# Variants of a minibinder against bacterial DNA-binding protein HU

Target, DNA-binding protein HU: MNKNELISAMSGASNLSQTQCTEALQTFINTVTGELKNGSEVKIIGFGTFKISKRKATTGRNPQTGAAIQIPASNQPKFSAGKALKEAVN

Starting binder: QSEEISKRNLETLRELVTDAKEILRKIENGEYSNPKFGRTIVITYLIALAIMAKKDPDPKVRAKLEKAAERMRAAAAGGGVAALEDM

Predicted structure:
């Protein structure tokens, strides 16, 4: 399912227009991205939590040469499913 | 199985309505930092209720979920928290 197909499914389920569902999805994506960038979490009741997990700086190896390489610290976006979502898929 | 599904859906209904009321009150009082996102969350809750209303195995629970979705739609369309206050 791509983005346009998701919008159509949202529109059919809610009886909102495709324009309304496009705006809602776009606002959702932009706001979650901005909150995570600012170090905030986004919790959605009945679904789960969007958050940042910090990856530590590490030393790895180049698989072609075996040489040590430095892997810098980074922020990793994560999703933690809530109870309702976990139960719904099982 | 079907009683468990309906019980879970009614619990979700209560949670979504409670949270939607809180979001909409904060928007109306100027206490919500991102009102456009708050309204998007309410629309998400509307969609969840509408899906549950189509799928719940109990006709009485389906009717309650459909009514909740209609009230949530009215709230999102400009009716605000007042559309949900009797819920």
């Amino acid at each position: 399912m791509n983005k346009n197909e998701l919008i159509s499914a949202m529109s059919g389920a809610s009886n909102l227009s495709q324009t309304q569902c496009t705006e809602a999805l776009q606002t959702f994506i932009n706001t979650v991205t901005g909150e995570l960038k600012n170090g905030s979490e986004v919790k959605i009741i009945g679904f789960g939590t969007f958050k940042i997990s910090k990856r530590k700086a590490t030393t790895g190896r180049n698989p072609q040469t075996g040489a040590a390489i430095q892997i810098p610290a980074s922020n990793q976006p994560k999703f933690s499913a809530g109870k309702a979502l976990k139960e719904a898929v099982n | 199985q079907s009683e468990e599904i309906s019980k879970r859906n009614l619990e979700t209904l209560r949670e979504l309505v409670t949270d939607a009321k809180e979001i909409l009150r904060k928007i109306e009082n100027g206490e919500y930092s991102n009102p456009k996102f708050g309204r998007t969350i309410v629309i998400t809750y509307l969609i969840a209720l509408a899906i549950m209303a189509k799928k719940d195995p109990d006709p009485k629970v389906r009717a309650k979920l459909e009514k909740a979705a209609e009230r949530m739609r009215a709230a999102a369309a400009g009716g605000g928290v007042a559309a949900l206050e009797d819920m």

All structures and binding effects described here are computed predictions, not experimental measurements.

## T44F

T44F — predicted call: better. On binder helix 2, T44 makes no lasting contact with HU, whereas F44 lies against target M10, A24, L25 and F28. The ring probably fills a nonpolar patch that the small, polar threonine leaves uncovered. This mutant becomes the template, the best design so far and the basis for the next change.

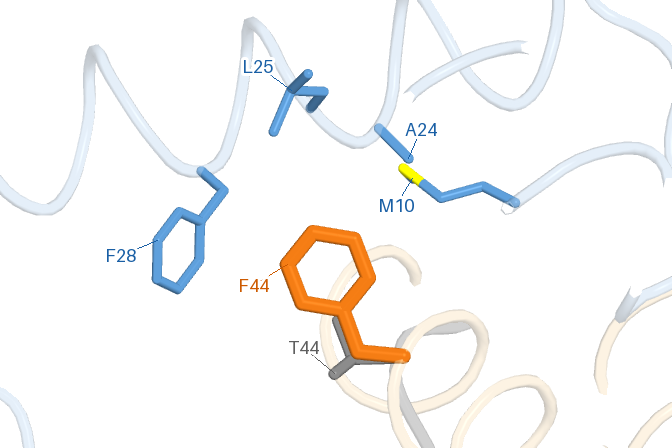
T44F near target M10, A24, L25 and F28, with the old side chain gray, the new one orange and target residues blue. Throughout, dashed lines are the polar contacts of just the one model drawn; the text counts only contacts that most of the models share.

## Y45M

The modelled complex of HU and the Y45M mutant is likely far looser than with the template. Y45, on binder helix 2, rests against the target loop residue I45, and with methionine the binder has no reliable placement. A flexible chain may be a poor substitute for the flat ring. The template keeps Y45.

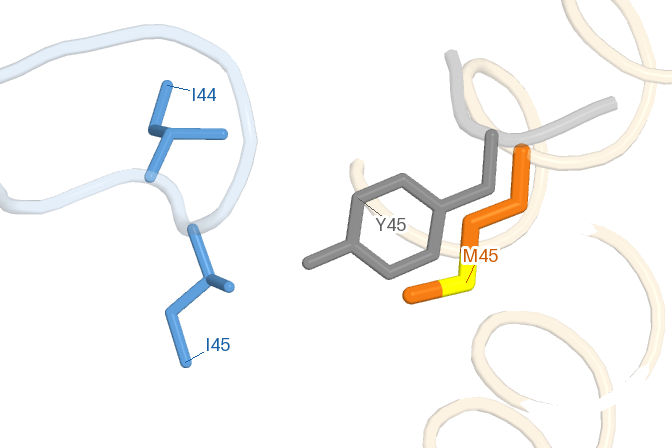
Y45M beside target I44 and I45.

## K36D

If K36D is tested, it is expected to come out behind the template. K36, on binder helix 2, lies along target E23 and T27 and forms a salt bridge with E23. Aspartate would face that glutamate with a like charge, a plausible cost, although the mutant's bound position is uncertain. The change is dropped.

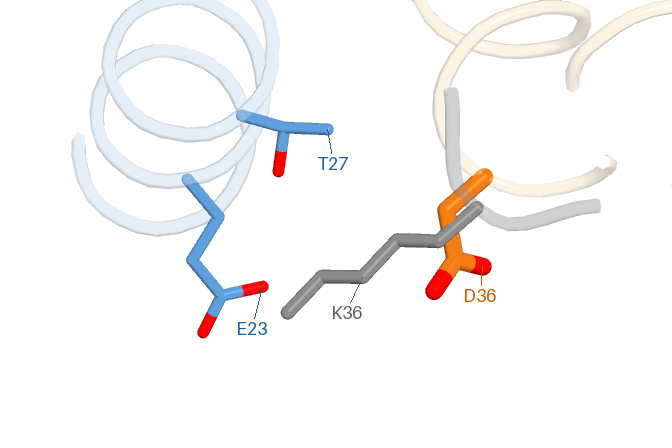
K36D with target E23 and T27.

## R73K

For R73K, the predicted call is worse. From binder helix 3, R73 donates a hydrogen bond to the backbone of target S14, while K73 only grazes target N15 and L16. Binder I43 also loses target L16 and A24, and binder L46 loses target S14. New contacts, from binder T40 to target T27 and binder K54 to the target G12 backbone, apparently fail to compensate. R73 stays.

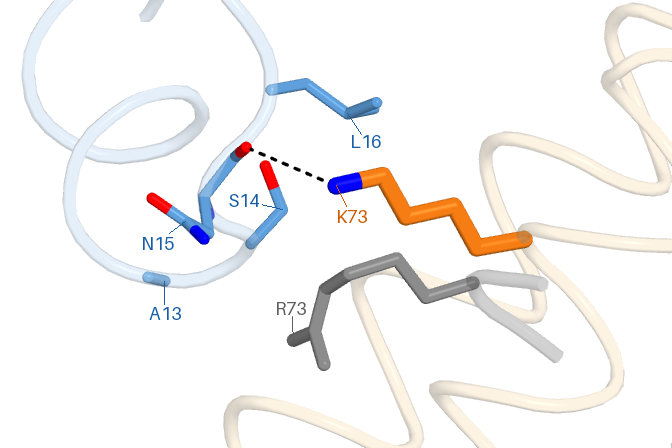
R73K near target A13, S14, N15 and L16.

## I41S and L46S

With I41S and L46S, the complex is predicted to be much looser than with the template. On binder helix 2, I41 touches target F28, and L46 covers target S14 and L16. The mutant cannot be placed with confidence, perhaps because serine offers so little nonpolar surface. The two effects cannot be separated, and neither change is kept.

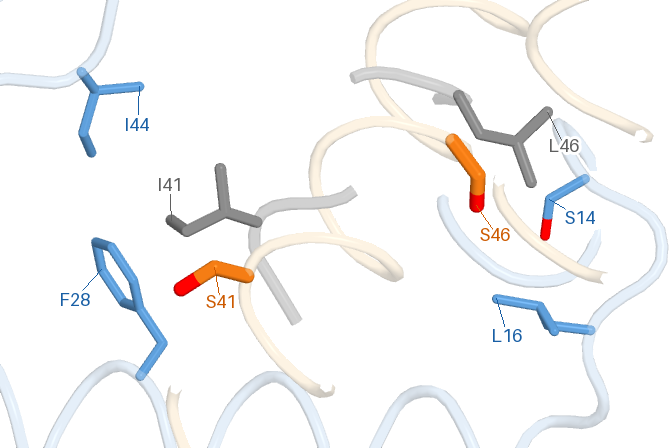
I41S and L46S with target S14, L16, F28 and I44.

## R8Q

If tested, R8Q is expected to trail the template. R8, on binder helix 1, contacts target A84 and forms a salt bridge with target E87. The mutant's contacts are uncertain, but neutral glutamine cannot make that charge pair, which may explain the decline. The template retains R8.

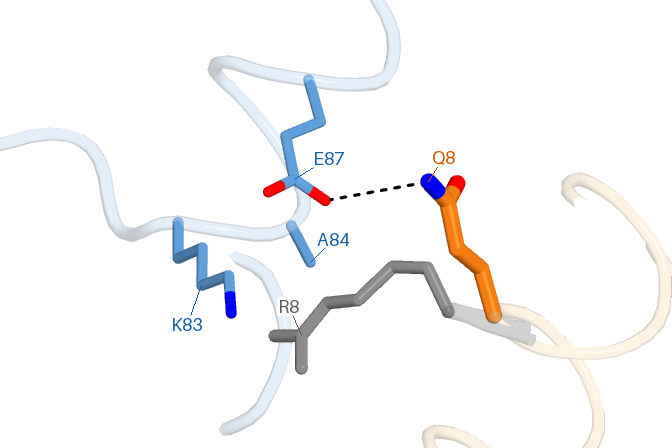
R8Q beside target K83, A84 and E87.

## F37S and Y45W

F37S with Y45W — computed call: far worse. On binder helix 2, F37 sits against target F28, T31 and V42, and Y45 against target I45. No dependable complex emerges for the mutant. Serine may uncover a hydrophobic patch and tryptophan may fit poorly, but neither can be blamed individually. Both are discarded.

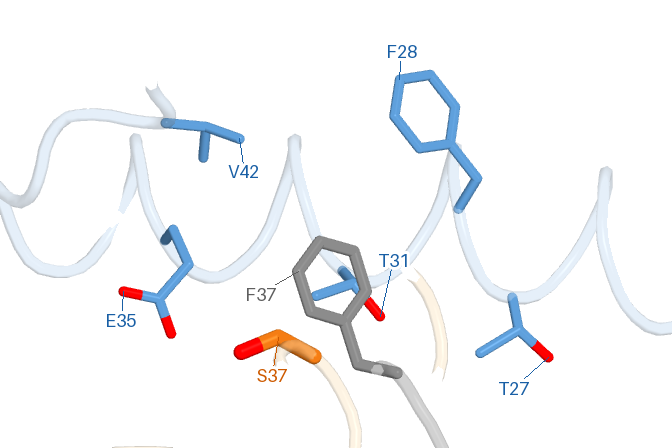
F37S among target T27, F28, T31, E35 and V42.

## K36L

The predicted complex with K36L is likely far looser than with the template, which stays unchanged. The binder's position becomes ill defined. Like aspartate, leucine cannot replace the salt bridge to target E23, suggesting that positive charge matters here. The contacts do not explain why leucine fares worse than the charge reversal.

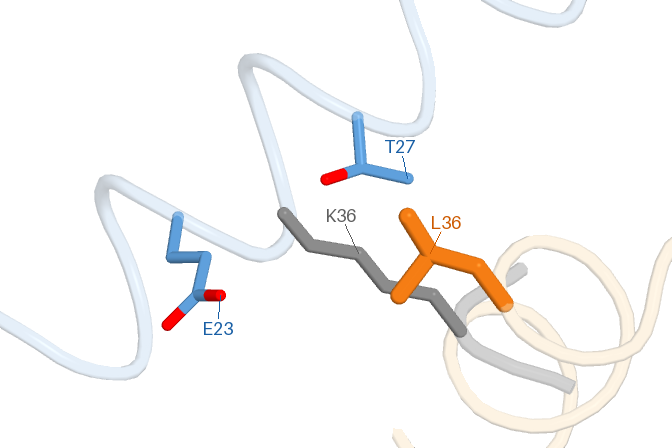
K36L near target E23 and T27.

## R73V

In a test, R73V is predicted to fall behind the template. Valine cannot supply the hydrogen bond to the target S14 backbone and makes no stable contact with HU. Binder I47 also loses touch with S14. Together with R73K, this suggests a role for arginine's long reach and hydrogen-bonding guanidinium group. The change is not kept.

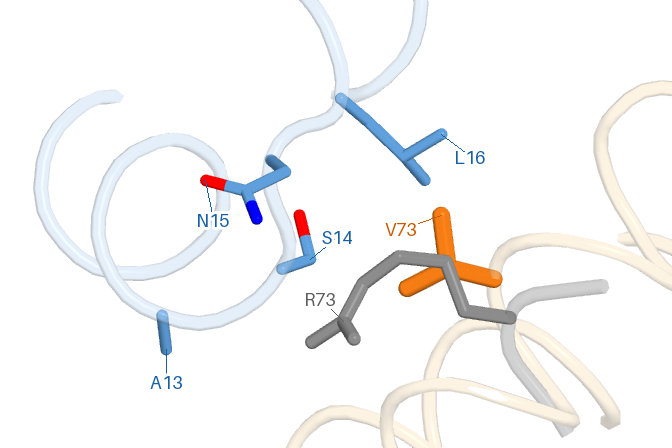
R73V with target A13, S14, N15 and L16.

## Y45L and R73K

For Y45L with R73K, the predicted call is far worse. The changes replace the ring against target I45 and the arginine bonded to target S14, leaving no trustworthy bound arrangement. R73K alone costs less on this template, so Y45L probably adds to the loss, consistent with Y45M. The template stands.

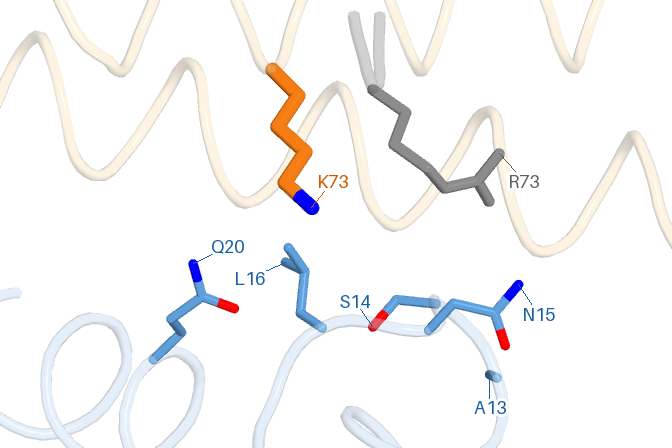
R73K beside target A13, S14, N15, L16 and Q20.

## L46Q

HU is expected to form a much looser complex with the L46Q mutant than with the template. Binder L46 covers target S14 and L16, whereas the contacts of Q46 cannot be assigned reliably. Glutamine is similar in size but polar, so hydrophobic character appears important here. L46 is retained.

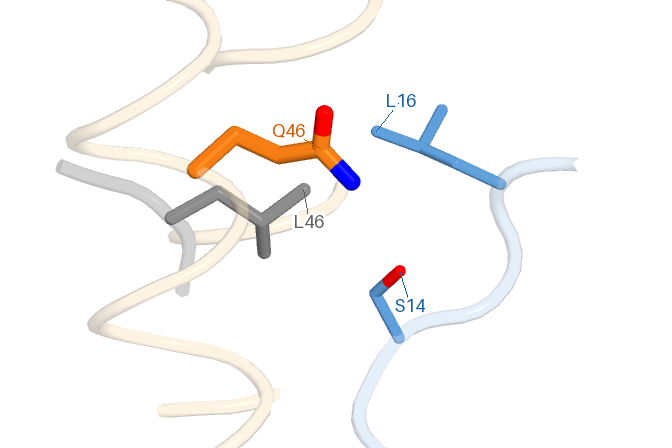
L46Q near target S14 and L16.

## E15L

If E15L is tested, it is expected to come out ahead of the template. At this position on binder helix 1, both glutamate and leucine only brush target I45, so the contacts do not explain the gain. Removing a charge beside a nonpolar residue is one possible reason. The template now carries T44F and E15L.

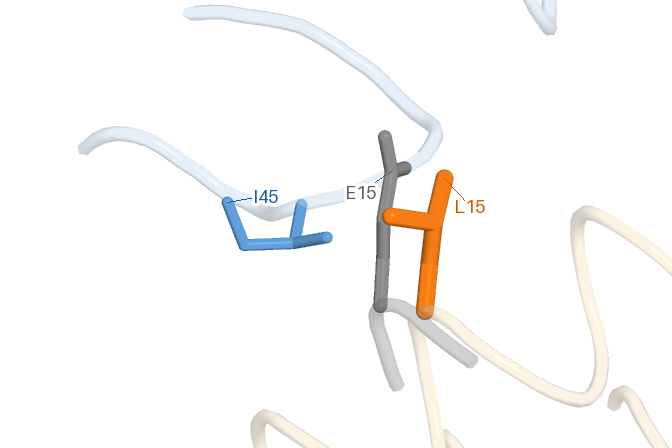
E15L beside target I45.

## L46A and R73K

L46A with R73K — predicted call: far worse. In the template, binder L46 lies on target S14 and L16, and binder R73 bonds to the S14 backbone. The mutant has no well-defined binding mode. R73K alone costs less on the previous template, suggesting that alanine, though nonpolar, is too small to replace L46. Neither change is adopted.

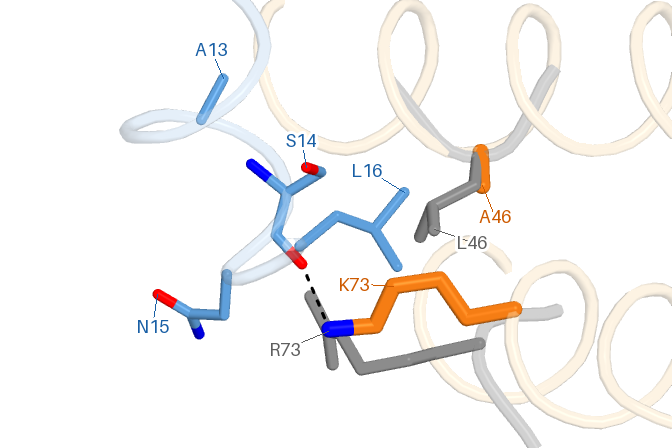
L46A and R73K with target A13, S14, N15 and L16.

## F44L and R73K

The modelled complex bearing F44L and R73K is likely far looser than with the template. Binder L44 keeps target F28 but loses M10 and A24, while binder K73 trades the S14 hydrogen bond for contact with target L16. Other contacts shift much as with R73K alone, and binder I47 gains target L16. The larger drop plausibly reflects leucine covering less of the patch than phenylalanine, although F44L is not examined alone. Both changes are dropped.

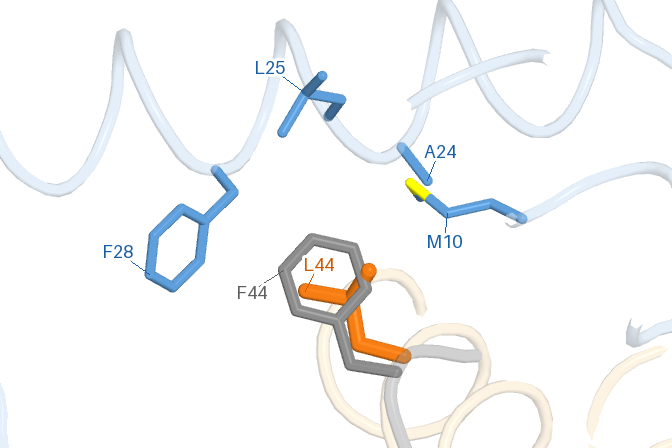
F44L among target M10, A24, L25 and F28.

## R73K on the template carrying E15L

If tested on this template, R73K is predicted to come out behind. The hydrogen bond to the target S14 backbone disappears, and lysine merely skims target S14, N15 and L16. The loss is smaller than for the two preceding mutants, supporting added costs from L46A and F44L. The template keeps R73.

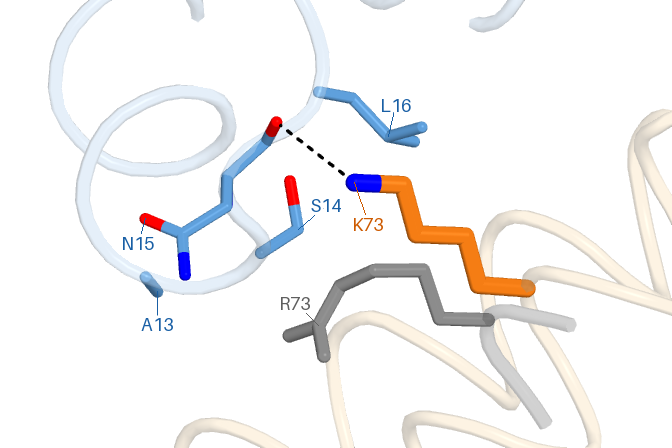
R73K alongside target A13, S14, N15 and L16.

## L16F and A77L

For L16F with A77L, the computed call is far better. On binder helix 1, L16 scarcely reaches target I45, whereas F16 rests firmly against it. On binder helix 3, A77 has no consistent contact, whereas L77 meets target L16. Binder L15 also settles onto target I45 and binder R73 gains a hydrogen bond to the target N15 backbone, while binder I41 loses target F28.

The larger side chains probably cover the two hydrophobic loop residues more fully, but neither change can be credited alone. Both enter the template.

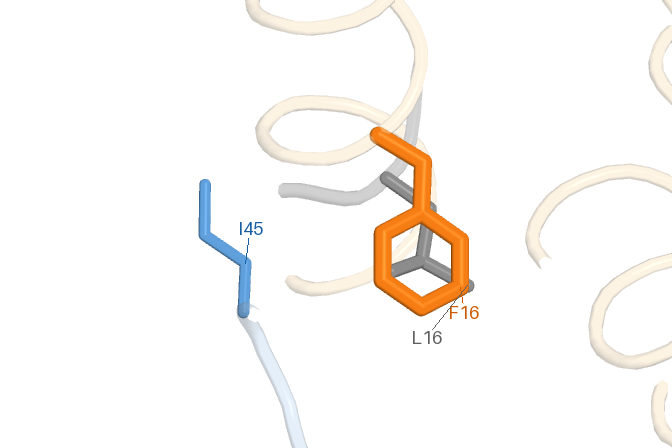
L16F beside target I45.

## The design with E15L, L16F, T44F and A77L

The best design overall carries these four changes. It is predicted to bind far better than the starting binder, and its interface is modelled with confidence.

Final binder: QSEEISKRNLETLRLFVTDAKEILRKIENGEYSNPKFGRTIVIFYLIALAIMAKKDPDPKVRAKLEKAAERMRAAALGGGVAALEDM

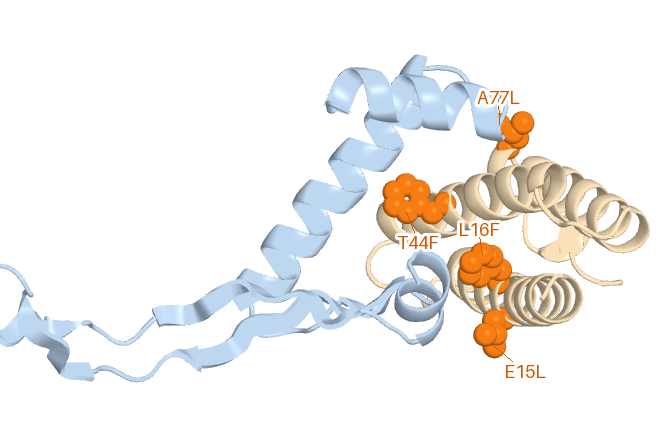
The whole final complex, with HU pale blue, the binder pale orange and the side chains changed by E15L, L16F, T44F and A77L as orange spheres.

## What the predictions favor against HU

The predictions favor a largely nonpolar face on binder helix 2. F44 spans target M10, A24 and F28, F37 covers target F28 and T31, and L46 covers target S14 and L16. Phenylalanine is preferred at position 44, leucine at 46 and tyrosine at 45, although Y45 is not among the final design's steady contacts. Binder T40, I43, I47 and I51 complete the face, but are never varied.

Large hydrophobic side chains are also favored on the other two helices, with binder L15 and F16 joining D19 at target I45, and binder L77 meeting target L16. The evidence for F16 and L77 applies to the pair.

Around this core, the predictions favor three basic binder residues: R8 for target E87, K36 for target E23, and R73 for the target backbone at S14 or N15. They argue against removing these charges, replacing R73 even with lysine, exchanging Y45 for a nonaromatic residue, or putting smaller or polar side chains in place of the large hydrophobic ones on helix 2.